Designing a minibinder against a DUF4174 domain-containing protein

The target is a DUF4174 domain-containing protein from a Rhodobacterales bacterium.

Target sequence: MLNILLITLILFGSSYDQSYGFEKKMNKIDLETYKWTKRLLVINLKSKDKEKLSYINNWLFANKCKIEDRNINIVFFKDFKNKKYKEPPFLKDFGFWLIGYDGEVKSFSLEEKFVNKIFYLIDQMPIRQQEMLMYKKKC

Starting minibinder: MTKEERELLRAIERIAKRRGIKLVRKLTRRDLRKILRQIEKDGGRPSERRLVRYVFAAMAGALPDKNGKKPPPA

Every structure here, and every gain, loss or tie in binding, is computed rather than measured.

Mutant 1. The thing to know about K22H is that it is predicted to strengthen the interaction with the target. This binder loop position makes a backbone-to-backbone hydrogen bond with the target's M134, whether it holds lysine or histidine. The side chain adds no contact, so the reason for the gain is unclear. K22H becomes the current lead.

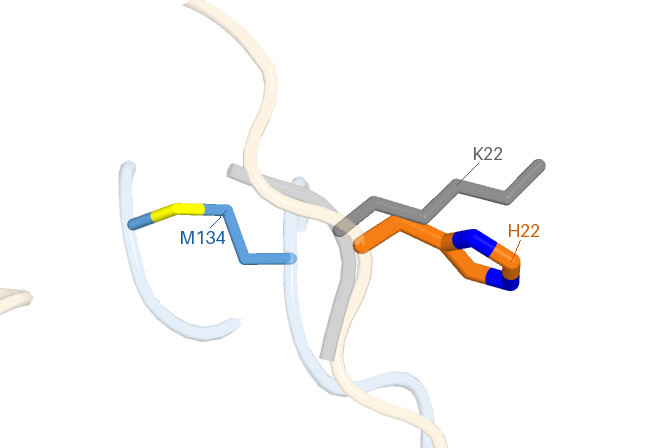
K22H beside the target's M134, with the old side chain in gray, the new one in orange and the target in blue. Dashes in these pictures mark polar contacts in a single prediction; a bond that most other predictions lack is treated as absent in the text.

Mutant 2. The P73I variant shows essentially unchanged predicted binding. Near the binder's tail end, proline only grazes the target's K106 and P126, while isoleucine rests against its M125 instead. The new hydrophobic contact brings no clear benefit, and proline stays.

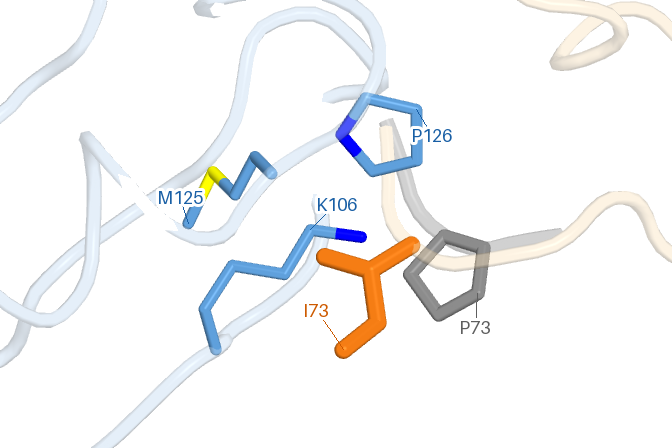
P73I with the target's K106, M125 and P126.

Mutant 3. The prediction is that D42N weakens binding. Both side chains, in the binder's second helix, just brush the target's W36, but the binder's M59 now loses contact with the target's Q130. Removing the negative charge may disturb the interface indirectly. The swap is dropped.

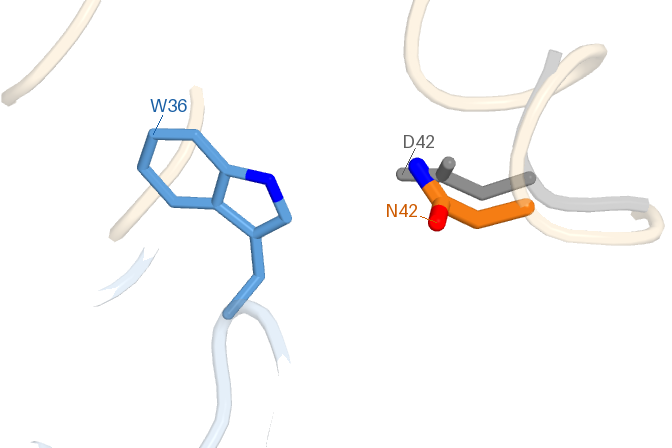
D42N near the target's W36.

Mutant 4. In terms of modelled binding, Y54F/M59L is a large step backward from the current lead. Both swaps lie in the binder's third helix and keep their partners: position 54 meets the target's W36, and position 59 its Q130 and M134. The binder's R50 even gains a hydrogen bond to the target's T37. The missing tyrosine hydroxyl or leucine's branched shape could be responsible, but the pair cannot tell us which.

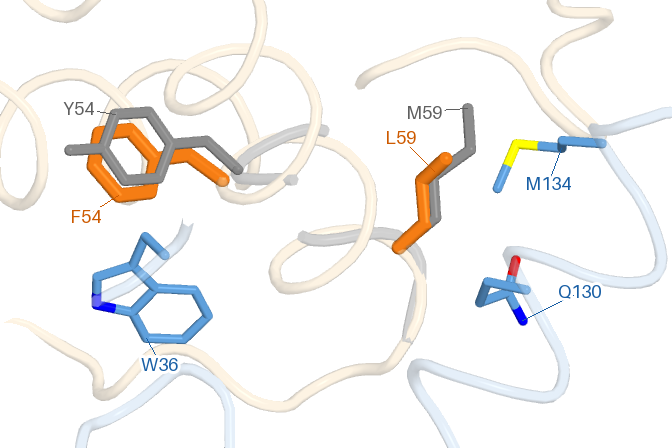
Y54F/M59L with the target's W36, Q130 and M134.

Mutant 5. Under I21K, the binder's predicted affinity falls sharply. The loop isoleucine lies against the target's M134 and Y135, whereas the lysine mutant cannot be placed on the target with confidence. A charged side chain is probably a poor match for this largely nonpolar patch, so isoleucine is kept.

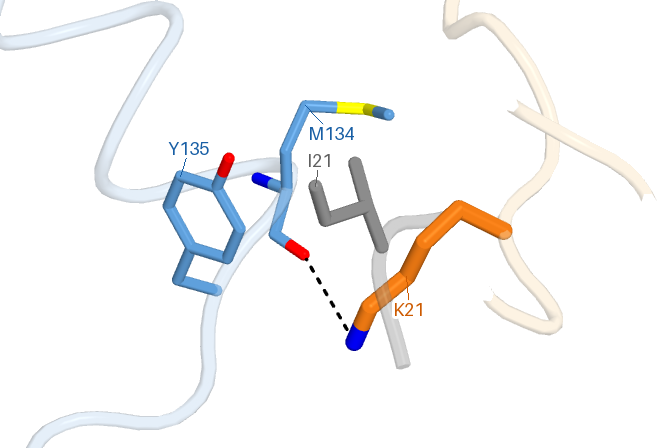
I21K with the target's M134 and Y135.

Mutant 6. For A62F, computed binding is much lower. The binder's loop alanine hardly reaches the target's W36, while phenylalanine presses against W36, D102 and I127. Contact with the target's I127 also passes from the binder's F56 to its A57. The bulky ring may be crowding its neighbors, a reminder that touching more of the target need not mean fitting it better.

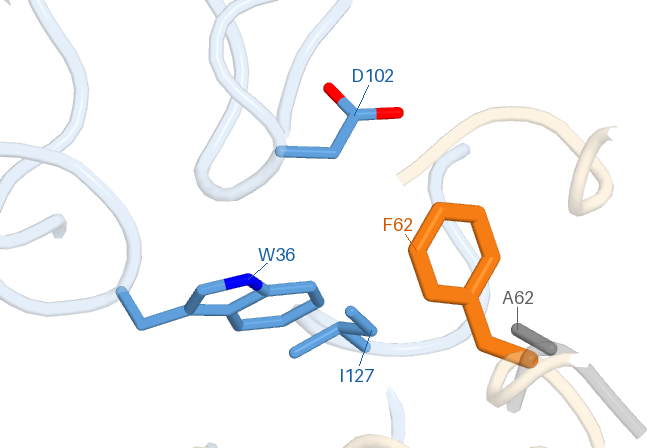
A62F among the target's W36, D102 and I127.

Mutant 7. A62G is predicted to greatly weaken the interaction. Alanine's contact with the target's W36 is marginal, yet with glycine no reliable binding arrangement emerges. Together with the phenylalanine result, this suggests that alanine is small enough to fit while restraining the loop more than glycine can. The binder keeps A62.

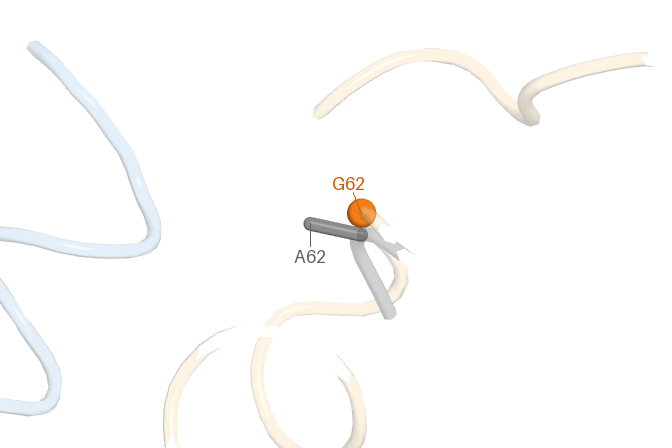
A62G, with no target residue close enough to be drawn.

Mutant 8. The Y54I variant shows greatly reduced binding in the prediction. Tyrosine lies against the target's W36, and with isoleucine the binder's placement becomes uncertain. A short, branched side chain probably cannot replace the broad ring next to tryptophan.

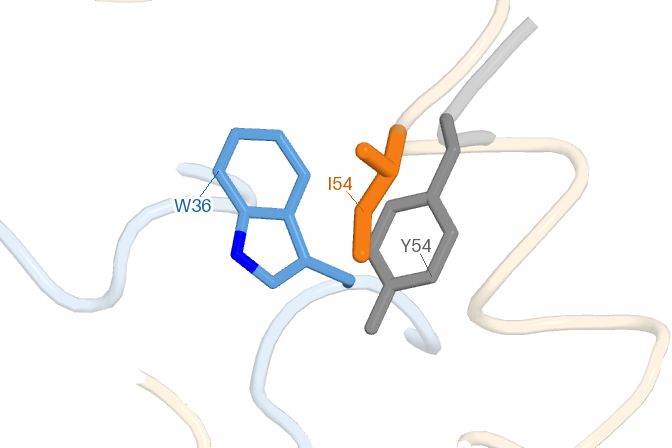
Y54I beside the target's W36.

Mutant 9. The expectation is that M59I weakens binding. Isoleucine still meets the target's Q130 and M134, and the binder's R50 and R53 gain hydrogen bonds to the target's T33 backbone and Y101, respectively. These contacts do not explain the loss, though methionine's flexible, unbranched chain may simply fit better. M59 stays.

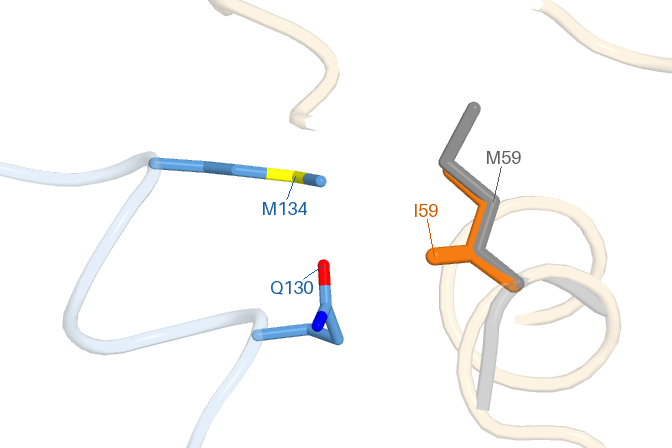
M59I with the target's Q130 and M134, the old binder laid onto the new pose.

Mutant 10. In terms of predicted binding, M59R is a step back from the current lead. Arginine also reaches the target's Q130 and M134, but the binder's V24 loses touch with the target's L133 and M134. With both isoleucine and arginine falling short, the site seems to prefer a side chain that is at once unbranched and nonpolar.

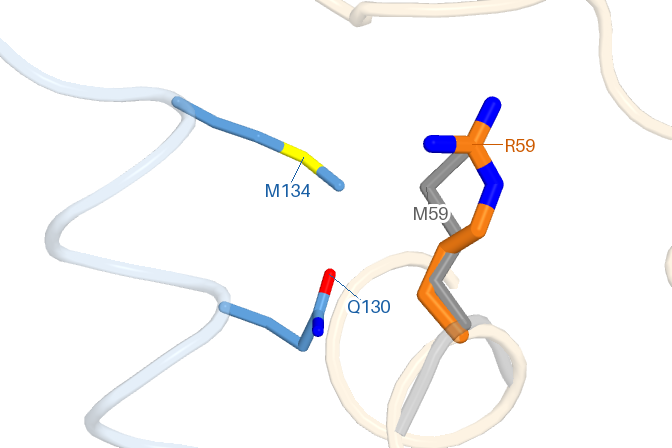
M59R with the target's Q130 and M134.

Mutant 11. Under Y54L, modelled affinity drops steeply. Tyrosine's contact with the target's W36 again gives way to a complex too uncertain to interpret. Since leucine and isoleucine both fare badly, hydrophobicity alone appears insufficient here. The ring probably matters, and the hydroxyl may too, although phenylalanine was tested only in a pair.

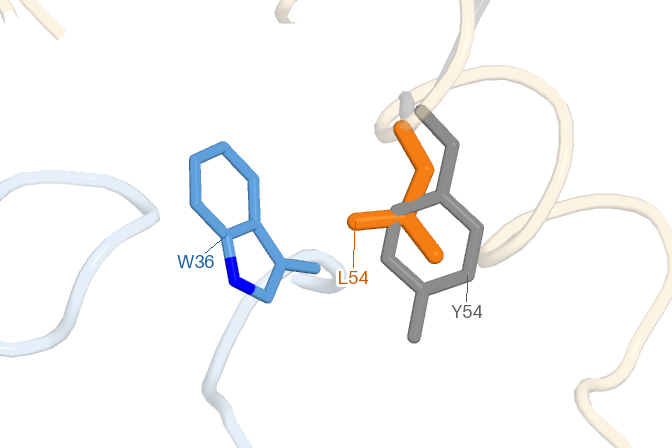
Y54L beside the target's W36.

Mutant 12. For H22N/S47N, predicted binding is higher. The binder's N22 preserves the backbone hydrogen bond with the target's M134 and now also nestles against that residue. Position 47, in a binder loop, has no lasting target contact before or after. The closer fit at position 22 is a plausible cause, but neither swap is tested alone. Both are carried into the current lead.

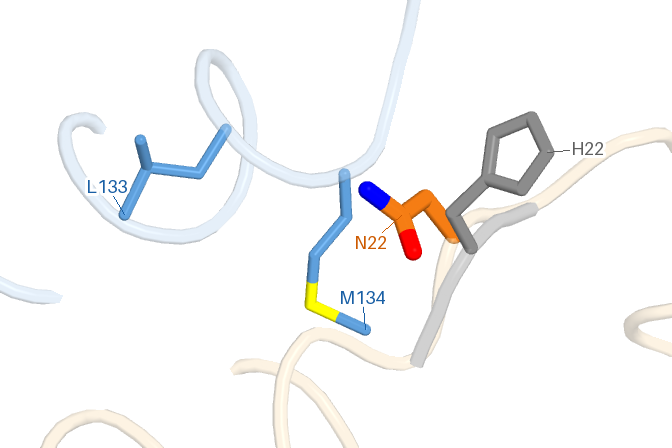
H22N with the target's L133 and M134, the old binder laid onto the new pose.

Mutant 13. The thing to know about Q38L/P46W is that it weakens the computed interaction considerably. In the binder's second helix, leucine gives up glutamine's faint touch on the target's W36. At loop position 46, neither proline nor tryptophan holds a stable target contact. The contacts say little about so large a loss, and either swap might disturb the binder's own shape. Neither is kept.

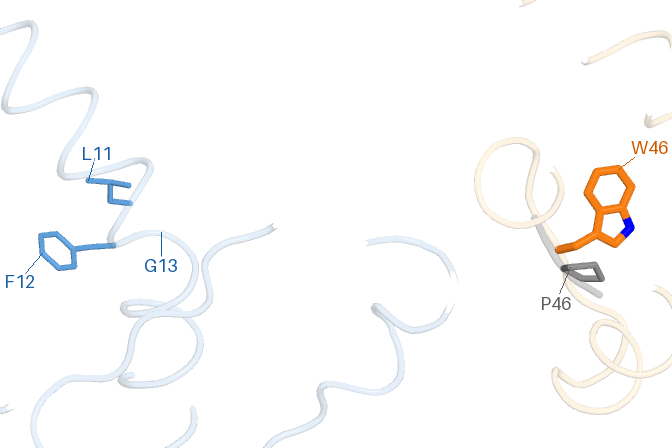
P46W with the target's L11, F12 and G13.

Mutant 14. The V52I variant shows reduced predicted binding. In the binder's third helix, both residues only skim the target's Y135, but the binder's N22 no longer nestles against the target's M134. The extra carbon may nudge that loop out of its best position, so valine remains.

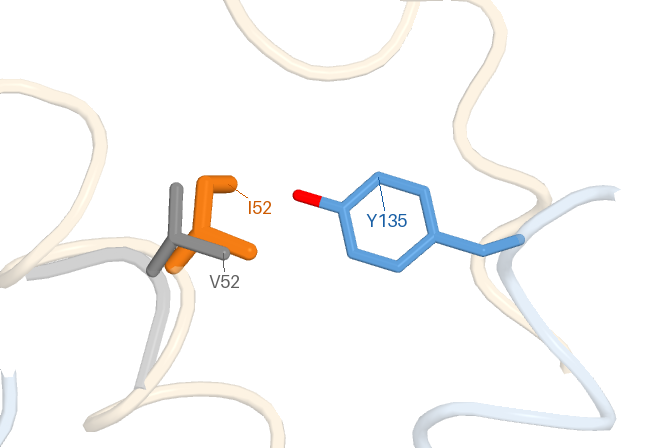
V52I near the target's Y135.

Mutant 15. The forecast is that I21T/R50K weakens binding severely. Threonine keeps the target's M134 but loses Y135. Lysine still lies against the target's W36 but lacks arginine's hydrogen bonds to the backbone of E32 and K35. The binder shifts: its L23, R53 and F56 find new contacts, while N22 loses its hydrogen bond to the target's M134 and V24 leaves L133 and M134. Each swap removes a likely anchor, so neither can be singled out.

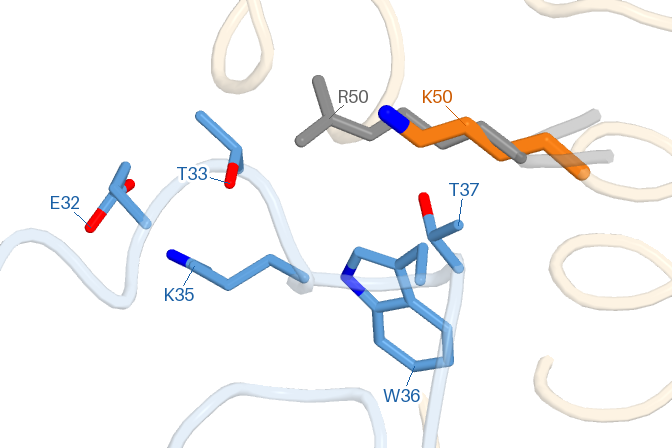
R50K with the target's E32, T33, K35, W36 and T37.

Mutant 16. In terms of expected binding, Q38W falls far behind the current lead. Tryptophan, like glutamine, scarcely contacts the target's W36. Meanwhile the target's I127 loses the binder's F56 and meets A57 and A62 instead. A similar rearrangement accompanied A62F, suggesting that added bulk near W36 can unsettle the third helix. Q38 is retained.

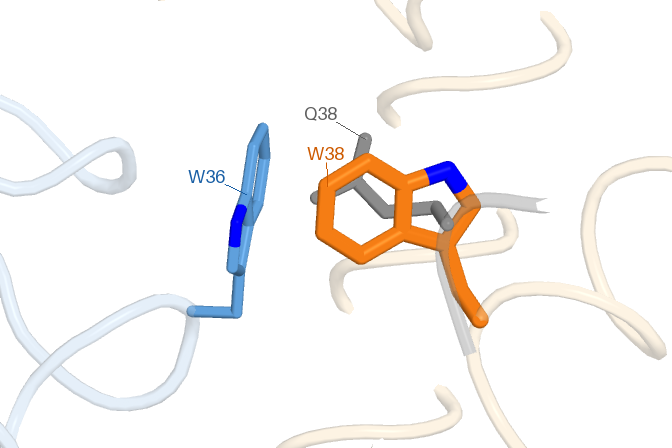
Q38W near the target's W36.

Mutant 17. Under F56M, the binder's predicted affinity moves upward. From the third helix, phenylalanine contacts the target's I127, E131, M134 and Y135. Methionine keeps all of these and adds Q130, although the binder's V24 and M59 lose contact with M134. A flexible chain may follow the surface of this target helix better than a rigid ring does. F56M joins the current lead.

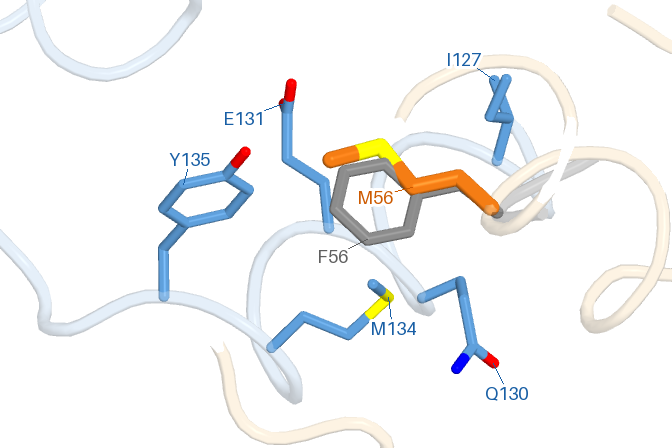
F56M among the target's I127, Q130, E131, M134 and Y135.

Mutant 18. For V24T, modelled binding holds about steady. Threonine, similar in shape to the binder's loop valine, keeps the contact with the target's L133 and adds a hydrogen bond to its Q130. The cost of taking a hydroxyl out of water may cancel that bond's benefit. Valine stays.

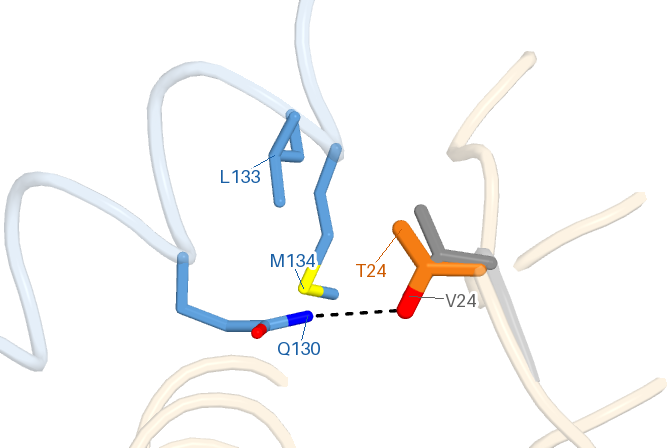
V24T with the target's Q130, L133 and M134, the old binder laid onto the new pose.

The best design overall is mutant 17, which differs from the start by K22N/S47N/F56M. Its interface is confidently modelled, and it is predicted to bind far better than the starting minibinder.

Final minibinder: MTKEERELLRAIERIAKRRGINLVRKLTRRDLRKILRQIEKDGGRPNERRLVRYVMAAMAGALPDKNGKKPPPA

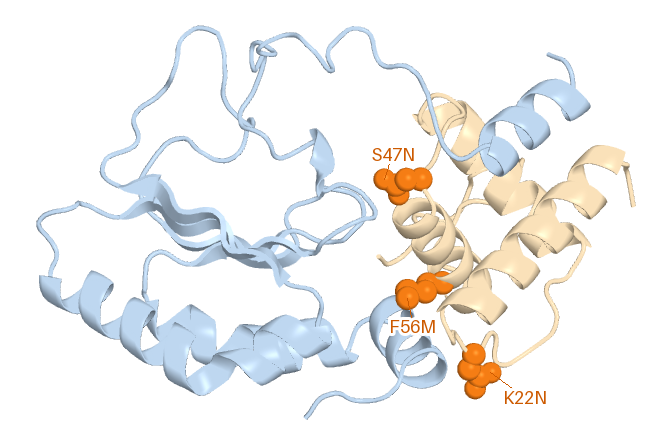
The final complex, with the target in pale blue, the binder in pale orange and the side chains that differ from the start as orange spheres.

The predictions favor a binder that covers two areas of this target. One centers on the target's W36, which is surrounded by the binder's R50, R53, Y54, A57 and L63. Tyrosine is preferred at position 54, and R50 offers a hydrogen bond to the target's K35 backbone, though it was never swapped alone.

The other area runs from the target's P126 to Y135. Here the predictions favor flexible, nonpolar methionines at binder positions 56 and 59, hydrophobic isoleucine at 21, and valine over isoleucine at 52. Position 22 supplies a backbone hydrogen bond to the target's M134 and does best as asparagine, tested alongside N47. Position 24 accepts valine or threonine, and position 73 proline or isoleucine.

The predictions argue against lysine at binder position 21, branched aliphatic residues at 54, isoleucine or arginine at 59, bulk at 38, and neutralizing D42 to asparagine. They also favor leaving position 62 as alanine, neither enlarged nor trimmed. Extra contacts alone are a poor guide, since several mutants gain them and still lose predicted affinity.